# Substitutions in a minibinder against phosphopantetheine adenylyltransferase

The surface covered by this binder consists of a β-strand, a helix running alongside it, and the end of another helix with nearby loops. It belongs to a Spirochaetales phosphopantetheine adenylyltransferase, an enzyme of coenzyme A biosynthesis. The binder is a 63-residue protein with three strands and two helices. Every structure and binding outcome described here is a computational prediction, not a measurement.

Target sequence: MNKRYAMFPGTFDPPTLGHVDIIKRSAEMYEKVYVVVADNINKKTMFSAQERLEMIEEIFKDSTNIKVCIWDGLVVDFAKANDIGVIVRGVRALNDFSYEFELASLYKQMCPGIEVVLLPTSLKFALLRSSGIREMVAFGADISKLVPELVVQRVNAKIKC

Starting binder sequence: MWIGIKEEGDIFSVVISNDPEMISEIAPGEVLYMEEVSTEEDPEKFLRVAEKELEEFRRRLAQ

Co-folded model of the target and the binder:
């Protein structure tokens, strides 16, 4: 497993400035970063997996070492298939760490060659979740300081109907 | 399993590995703290240290 390759899995529904922060820092730390859009959760999403992939690709269109993929399987299977030695997880607050430790233990059991790196978001995004963005949209609140401008445009287009 | 806190410049990271030497190799910076933890218990000491270190890191960035 190549320790210079990392993946950052998530739903990204929608992508947030917290996600962008983590992806940028990961791209500074590793030779290649796979941003992996999850397509395997059993719940409705605001955007399709393809729409989410396209938003992230546009946000990072000038990057040379970020690749965006859709995946509907286990995270460790994507890592094995692409020779990825590092899974990056974003954390917003300390209460996320207990869950992330349990998840990292599971990943290590399934694939001992994988390492896990947790990256805290900057303080201004410490409470930011995609579900919070979707709730703000449902109540007509302004999200422009929490997501990229492209995402504001895509959300506005989605709710116009 | 081993958990370490790393910092370099404006990058703060937590590394989780079965190999304590990997803590120094997987992310940039010096190891601020590391601990061997059980996979069956919450790492309460690590969480207290991490909260303190993260708060100090964020405060330094605000200066």
């Amino acid at each position: 497993m190549n320790k210079r390759y990392a993946m950052f899995p998530g739903t990204f529904d929608p992508p947030t400035l917290g996600h962008v922060d983590i992806i940028k820092r990961s791209a500074e730390m590793y030779e290649k970063v796979y941003v992996v859009v999850a397509d395997n959760i059993n719940k409705k999403t605001m955007f399709s997996a393809q729409e989410r992939l396209e938003m992230i690709e546009e946000i990072f269109k000038d990057s040379t070492n970020i690749k965006v993929c859709i995946w509907d399987g286990l995270v460790v299977d994507f890592a094995k298939a692409n020779d990825i030695g590092v899974i990056v997880r974003g954390v917003r607050a300390l209460n996320d760490f207990s869950y992330e430790f349990e998840l990292a233990s599971l990943y290590k059991q399934m694939c001992p060659g994988i390492e896990v790196v947790l990256l805290p978001t900057s303080l201004k995004f410490a409470l930011l979740r995609s579900s919070g963005i979707r709730e703000m949209v449902a109540f007509g609140a302004d999200i422009s300081k929490l997501v990229p401008e492209l995402v504001v445009q895509r959300v506005n287009a989605k709710i116009k109907c | 399993m081993w958990i370490g806190i790393k910092e370099e410049g404006d990058i703060f990271s937590v590394v989780i590995s079965n190999d304590p030497e990997m803590i120094s190799e997987i992310a940039p910076g010096e190891v601020l703290y590391m601990e061997e933890v059980s996979t069956e218990e919450d790492p309460e000491k690590f969480l207290r240290v991490a909260e303190k270190e993260l708060e100090e890191f964020r405060r330094r960035l605000a200066q």

In the starting model, Val14 and Ile16 of the binder's second strand form backbone hydrogen bonds with target Leu118 and Val116. The binder's second helix lies over target Leu94, Phe97 and Phe101, while its first helix approaches target Glu115.

Each mutant is made from, and compared with, the parent, meaning the best design up to that point. Substituted residues always belong to the binder, and the partners named for them belong to the target.

## Phenylalanine in place of Ile3

With phenylalanine in place of Ile3, predicted binding remains about the same. Both side chains reach from the first strand to target Phe101. The ring apparently offers nothing beyond the nonpolar contact that isoleucine already supplies, and the parent is retained.

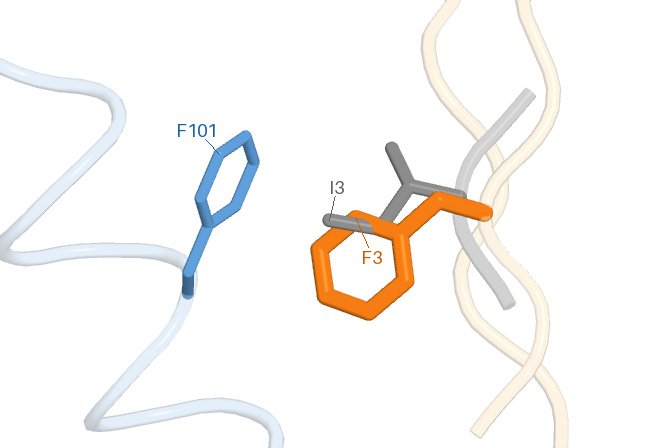
Phenylalanine in place of Ile3 beside target Phe101, with the old side chain gray, the new one orange and target residues blue. The close-ups each come from a single predicted structure, whose polar contacts are dashed; the text counts only contacts that most of the models share.

## Glutamate in place of Ser17 and isoleucine in place of Arg58

The predicted outcome of glutamate in place of Ser17 and isoleucine in place of Arg58 is a large loss of binding. In the parent, Ser17 on the second strand hydrogen-bonds to target Glu115, while Arg58 on the second helix bonds to the backbone of Thr121 and rests against Leu123.

The mutant cannot be placed reliably on the target. Glutamate could repel Glu115, and isoleucine has no side-chain hydrogen-bond donor, but the two effects cannot be separated. Neither substitution is kept.

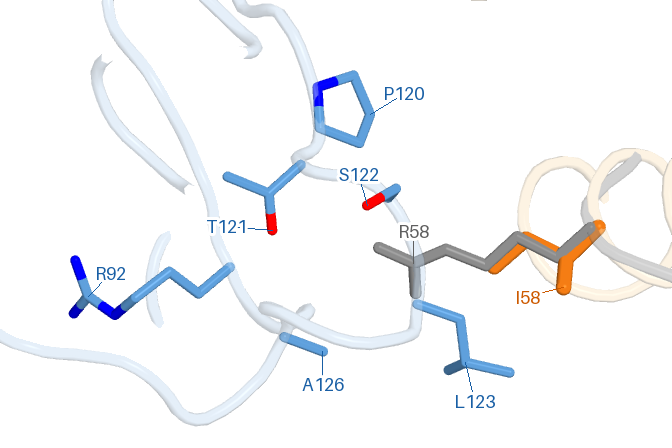
Isoleucine in place of Arg58, overlaid on the parent's pose, with target Pro120, Thr121, Ser122 and Leu123.

## Glutamine in place of Ala50

Introduced into the binder, glutamine in place of Ala50 severely compromises the predicted affinity. Ala50, on the second helix, touches target Phe97, whereas the mutant has no dependable binding arrangement. A polar amide is probably costly to bury against this aromatic surface. The parent stays.

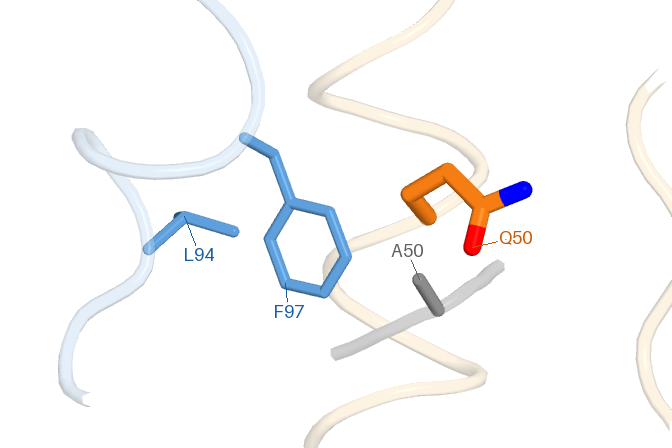
Glutamine in place of Ala50, with target Leu94 and Phe97.

## Tryptophan in place of both Ile16 and Ser17

The mutant with tryptophan in place of both Ile16 and Ser17 shows greatly diminished computed binding. Ile16 normally fits among target Phe101, Ala104, Val116 and Leu118, and Ser17 bonds to Glu115. With the two indole rings, no convincing complex emerges. Crowding along the paired strands is plausible, although either ring could be responsible, and both are discarded.

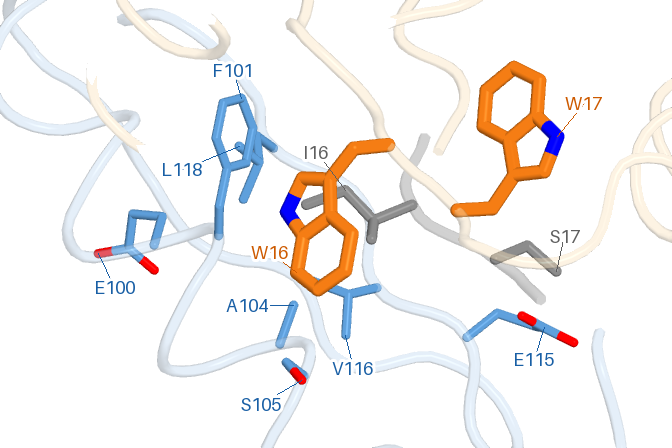
Tryptophan in place of Ile16 and Ser17, overlaid on the parent's pose, with target Phe101, Ala104, Glu115, Val116 and Leu118.

## Lysine in place of Ser17

Were the binder to take on lysine in place of Ser17, the expected result would be a large loss of binding. The serine hydrogen bond to target Glu115 is removed, and the binder's position becomes uncertain. Although lysine complements the charge of Glu115, its long chain may be unable to reproduce the geometry of a short hydroxyl. It is not adopted.

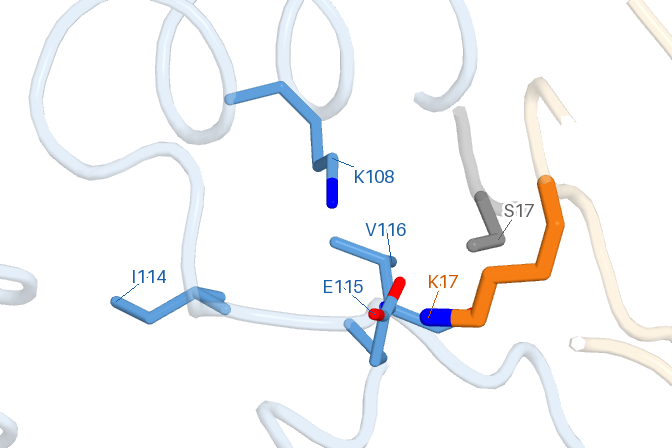
Lysine in place of Ser17, overlaid on the parent's pose, with target Lys108, Ile114, Glu115 and Val116.

## Glycine in place of Ser17 and valine in place of Leu47

With glycine in place of Ser17 and valine in place of Leu47, predicted binding deteriorates. Glycine gives up the hydrogen bond and only grazes target Lys108 and Glu115. Valine, on the second helix, preserves leucine's contact with Phe97.

Nearby, binder Met1 shifts from target Ser105 to Lys108, and binder Asn18 trades its packing against Lys108 for hydrogen bonds to that residue and the Pro112 backbone. The missing serine hydroxyl is a likely cause of the decline, but valine may contribute. The parent is unchanged.

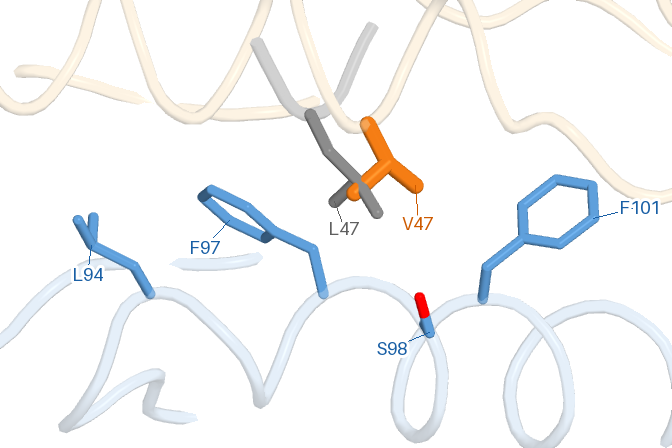
Valine in place of Leu47, with target Leu94, Phe97, Ser98 and Phe101.

## Methionine in place of Ile11

The computed outcome of methionine in place of Ile11 is no real change in binding. Near the start of the second strand, isoleucine touches target Met29, while the more flexible methionine lies against Arg25 and Glu28. One contact patch seems to be exchanged for another of similar value, so Ile11 remains.

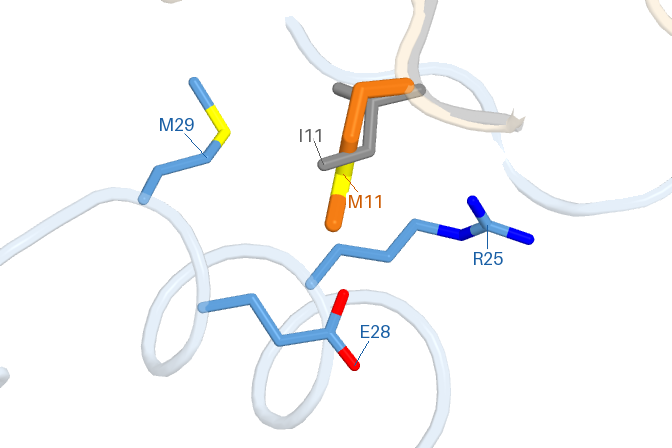
Methionine in place of Ile11, with target Arg25, Glu28 and Met29.

## Threonine in place of Asp10

Threonine in place of Asp10 gives a predicted affinity that is essentially conserved. Aspartate in this loop brushes target Arg25, and threonine brushes Arg25 and Glu28. Such marginal contact may explain why removing the charge matters little. Asp10 is retained.

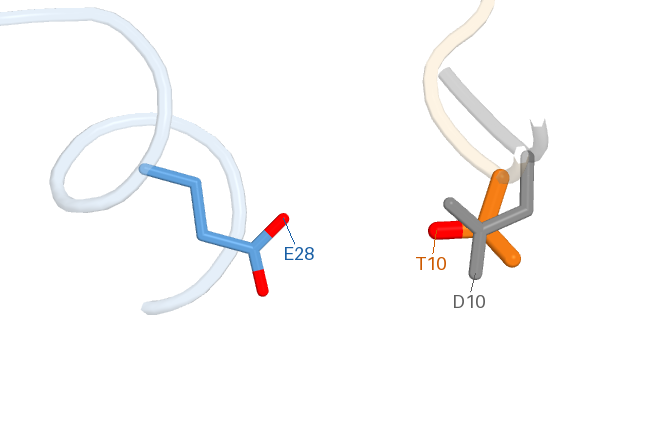
Threonine in place of Asp10, with target Glu28.

## Asparagine in place of Ser17

In the mutant with asparagine in place of Ser17, modelled binding is sharply diminished. The parent's bond to target Glu115 gives way to a complex with no well-defined arrangement. Asparagine can donate hydrogen bonds, so polarity alone appears insufficient. Every replacement tried here is consistent with a need for serine's particular size and hydroxyl position, and serine stays.

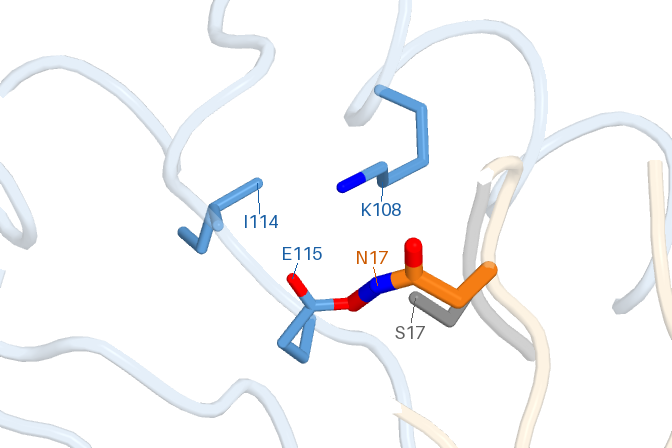
Asparagine in place of Ser17, with target Lys108, Ile114 and Glu115.

## Leucine in place of both Pro43 and Ala50

Were the binder to take on leucine in place of both Pro43 and Ala50, the predicted result would be improved binding. Leu43 maintains proline's contact with target Phe101, while Leu50 reaches Leu94 as well as Phe97. Binder Leu47 loses touch with Phe97, and binder Asp42 no longer sits close to the like charge of target Glu102.

Fuller nonpolar coverage and reduced repulsion could both help, so neither leucine can be credited alone. Since position 50 accommodates leucine, glutamine's earlier difficulty probably reflects polarity more than size. This mutant becomes the parent.

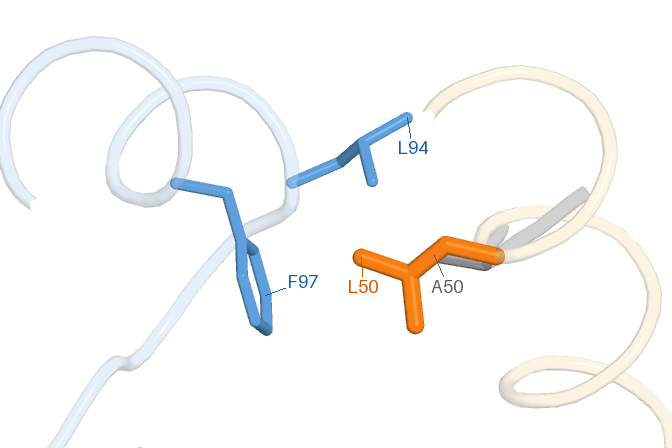
Leucine in place of Ala50, with target Leu94 and Phe97.

## Methionine in place of Phe12

For the mutant with methionine in place of Phe12, binding probably persists unchanged. Either side chain extends from the second strand onto target Pro120, and binder Leu47 regains contact with Phe97 in the mutant. An aromatic ring seems unnecessary here, but methionine brings no clear advantage and is not kept.

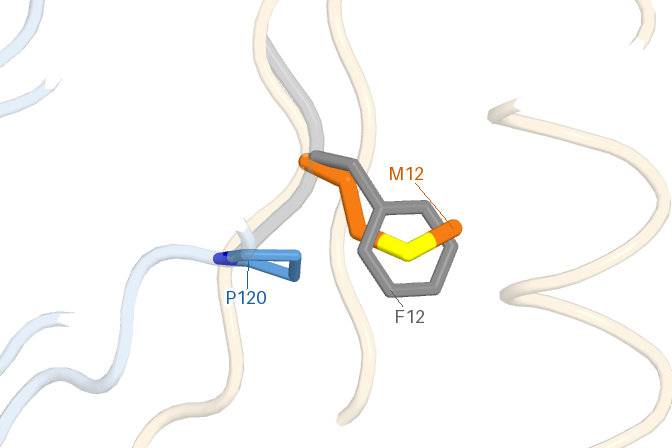
Methionine in place of Phe12, with target Pro120.

## Leucine in place of Met22

The expected outcome of leucine in place of Met22 is no appreciable change in binding. Both residues lie against target Glu115 from the first helix, and binder Leu47 again touches Phe97. The two similarly sized nonpolar side chains appear interchangeable, and the parent keeps Met22.

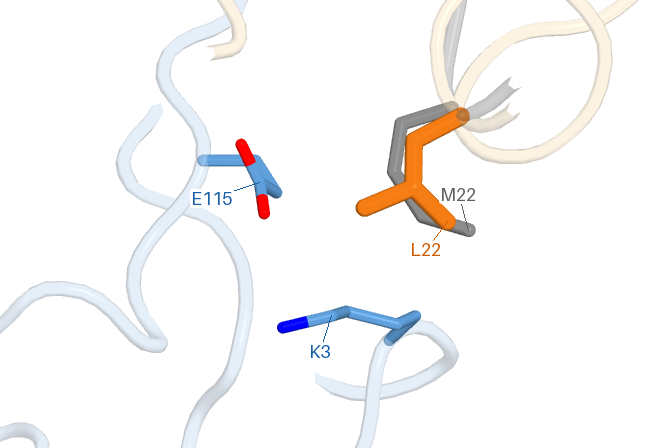
Leucine in place of Met22, with target Lys3 and Glu115.

## Proline in place of Val15

Introduced into the second strand, proline in place of Val15 improves the predicted affinity. Both residues only skim target Val116 and Val117. Binder Leu47 recovers its contact with Phe97, but it also does so in the two preceding mutants without benefit.

The contacts therefore do not explain the gain. Proline may restrain the backbone in a shape suited to pairing with the target strand. It is carried forward into the new parent.

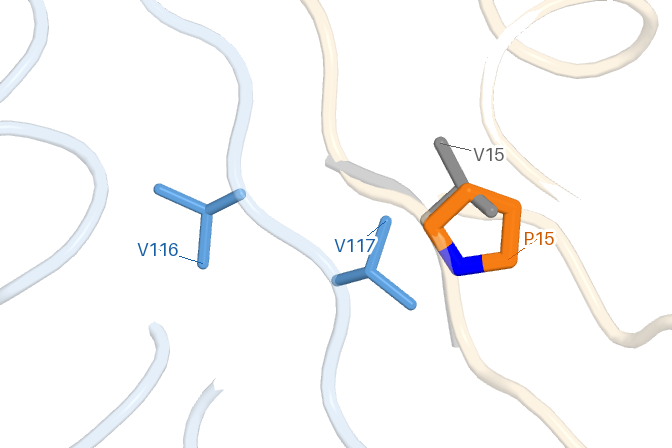
Proline in place of Val15, with target Val116 and Val117.

## Isoleucine in place of Phe12 and proline in place of Val14

The mutant with isoleucine in place of Phe12 and proline in place of Val14 has far weaker predicted binding. In the parent, Phe12 covers target Pro120, while Val14 touches Phe97 and Leu118 and forms a backbone hydrogen bond with the latter. The mutant finds no reliable position on the target.

Proline lacks a backbone NH, which plausibly matters at position 14 because this residue, unlike its neighbor at 15, bonds directly to the target strand. A contribution from isoleucine cannot be excluded. Both substitutions are dropped.

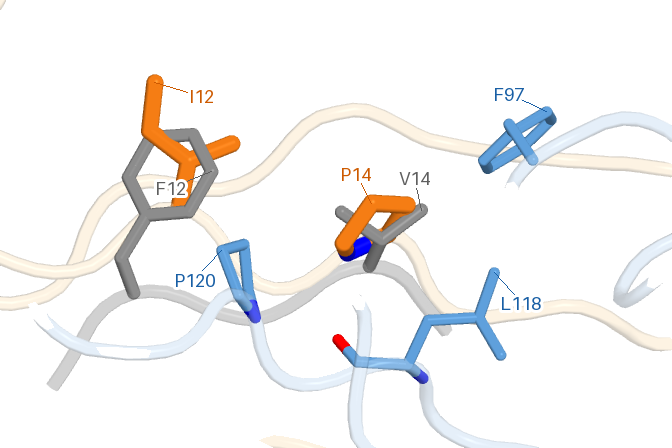
Isoleucine in place of Phe12 and proline in place of Val14, with target Phe97, Leu118 and Pro120.

## Phenylalanine in place of Ile3 in the Pro15 parent

Were this parent to take on phenylalanine in place of Ile3, predicted binding would hardly change. Ile3 now touches both target Phe97 and Phe101, whereas phenylalanine touches only Phe101. Binder Ile16 gains contact with Val116, perhaps offsetting the difference. Isoleucine is again retained.

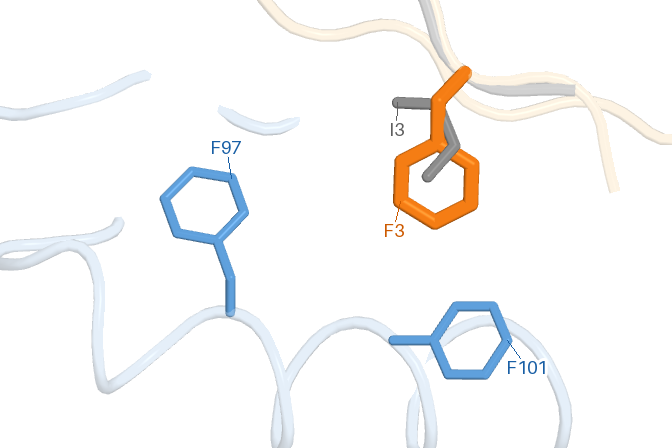
Phenylalanine in place of Ile3, with target Phe97 and Phe101.

## Tyrosine in place of Phe46

With tyrosine in place of Phe46, computed binding stays about level. Phenylalanine on the second helix meets target Phe97, but tyrosine makes no lasting contact with the target, while binder Ile16 picks up Val116. The contact from position 46 appears dispensable, possibly because other binder residues also cover Phe97. The parent stands.

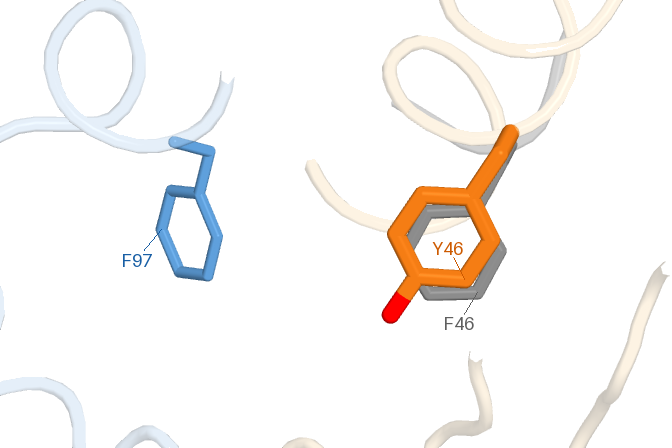
Tyrosine in place of Phe46, with target Phe97.

## Valine in place of Ile3

The modelled outcome of valine in place of Ile3 is essentially unchanged binding. Although one carbon smaller, valine still reaches target Phe97 and Phe101. Together with the phenylalanine mutants, this suggests that the position accepts nonpolar side chains of various sizes. Ile3 stays.

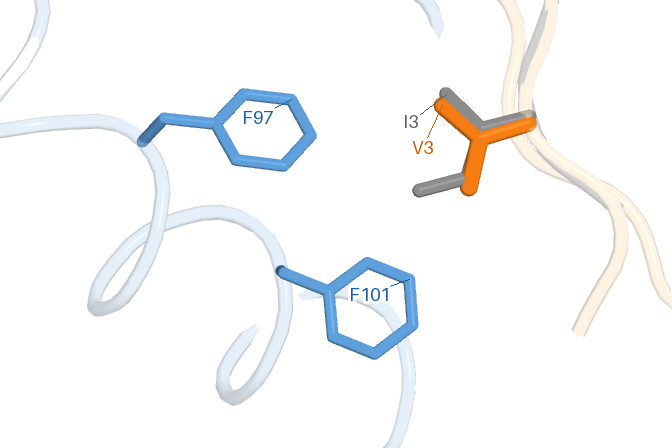
Valine in place of Ile3, with target Phe97 and Phe101.

## Tryptophan in place of Glu8

Tryptophan in place of Glu8 gives an improved predicted affinity. Glutamate on the first strand has no persistent partner, whereas the indole lies against target Glu28 and Met29. Binder Ile11 also gains contact with Arg25.

The broad ring probably extends the buried surface at the edge of the site, and removing a negative charge near Glu28 may help too. This mutant becomes the parent.

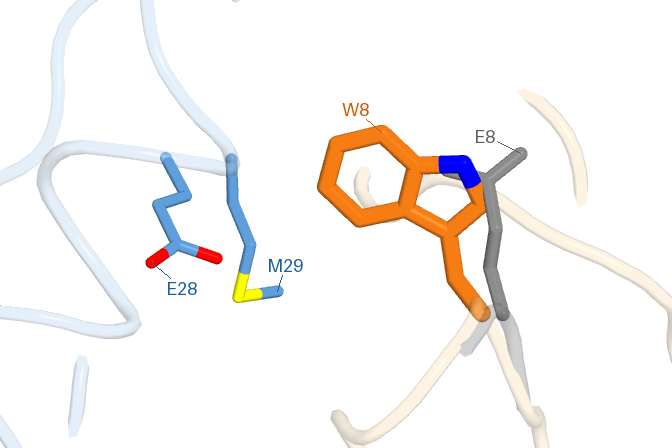
Tryptophan in place of Glu8, with target Glu28 and Met29.

## Arginine in place of Ile26

In the mutant with arginine in place of Ile26, predicted binding is greatly diminished. Ile26, on the first helix, nestles among target Lys3, Val86, Glu115 and Val117, and its backbone hydrogen-bonds to Tyr30. Arginine sustains none of these interactions, and binder Met1 shifts from target Ala104 to Lys108.

Despite its charged neighbors, the site seems to call for a compact nonpolar group that can cover the two valines. The parent is retained.

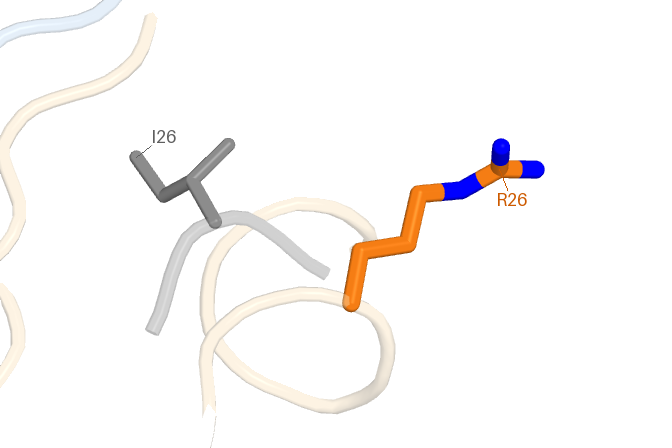
Arginine in place of Ile26, with the parent binder overlaid on the mutant's pose and no target residue near enough to be drawn.

## The final design

The best design carries tryptophan in place of Glu8, proline in place of Val15, and leucine in place of both Pro43 and Ala50. Its predicted binding is far better than that of the starting binder, and its interface is modelled with confidence. In this complex, binder Leu43 lies against target Ser98, while binder Met1, Ile3, Ile16 and Val37 cover Phe101.

Final binder sequence: MWIGIKEWGDIFSVPISNDPEMISEIAPGEVLYMEEVSTEEDLEKFLRVLEKELEEFRRRLAQ

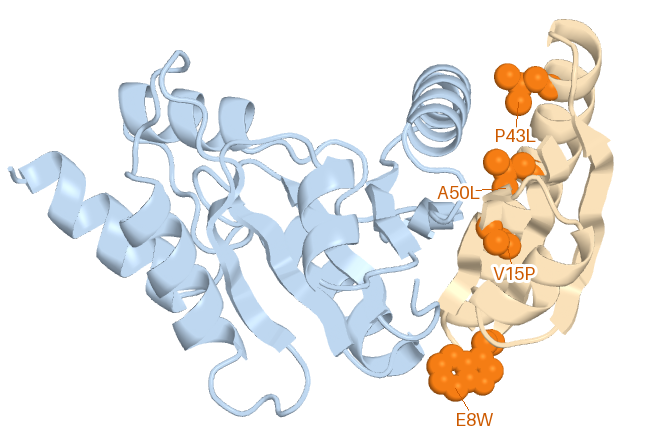
The whole final complex, with the target pale blue, the binder pale orange and the side chains that differ from the start as orange spheres.

## What the target wants from a binder

The predictions favor a binder strand that pairs with target Val116 and Leu118, using nonpolar residues with intact backbone hydrogen bonding at positions 14 and 16. Between them, proline is preferred to valine. Serine is favored at 17, facing target Glu115, and a branched hydrophobic residue at 26, over target Val86 and Val117.

The models also reward nonpolar coverage of target Leu94, Phe97 and Phe101, with leucines at binder positions 43 and 50 favored as a pair, and tryptophan at 8 against target Glu28 and Met29. Binder Arg58 keeps its bond to the Thr121 backbone, although its individual value is untested. Positions 3, 10, 11, 12, 22 and 46 tolerate modest changes without predicted gain.

The predictions argue against replacing Ser17, burying glutamine at 50 or placing arginine at 26. Proline at 14 and tryptophan at 16 are also best avoided, though the evidence against each comes only from a double mutant.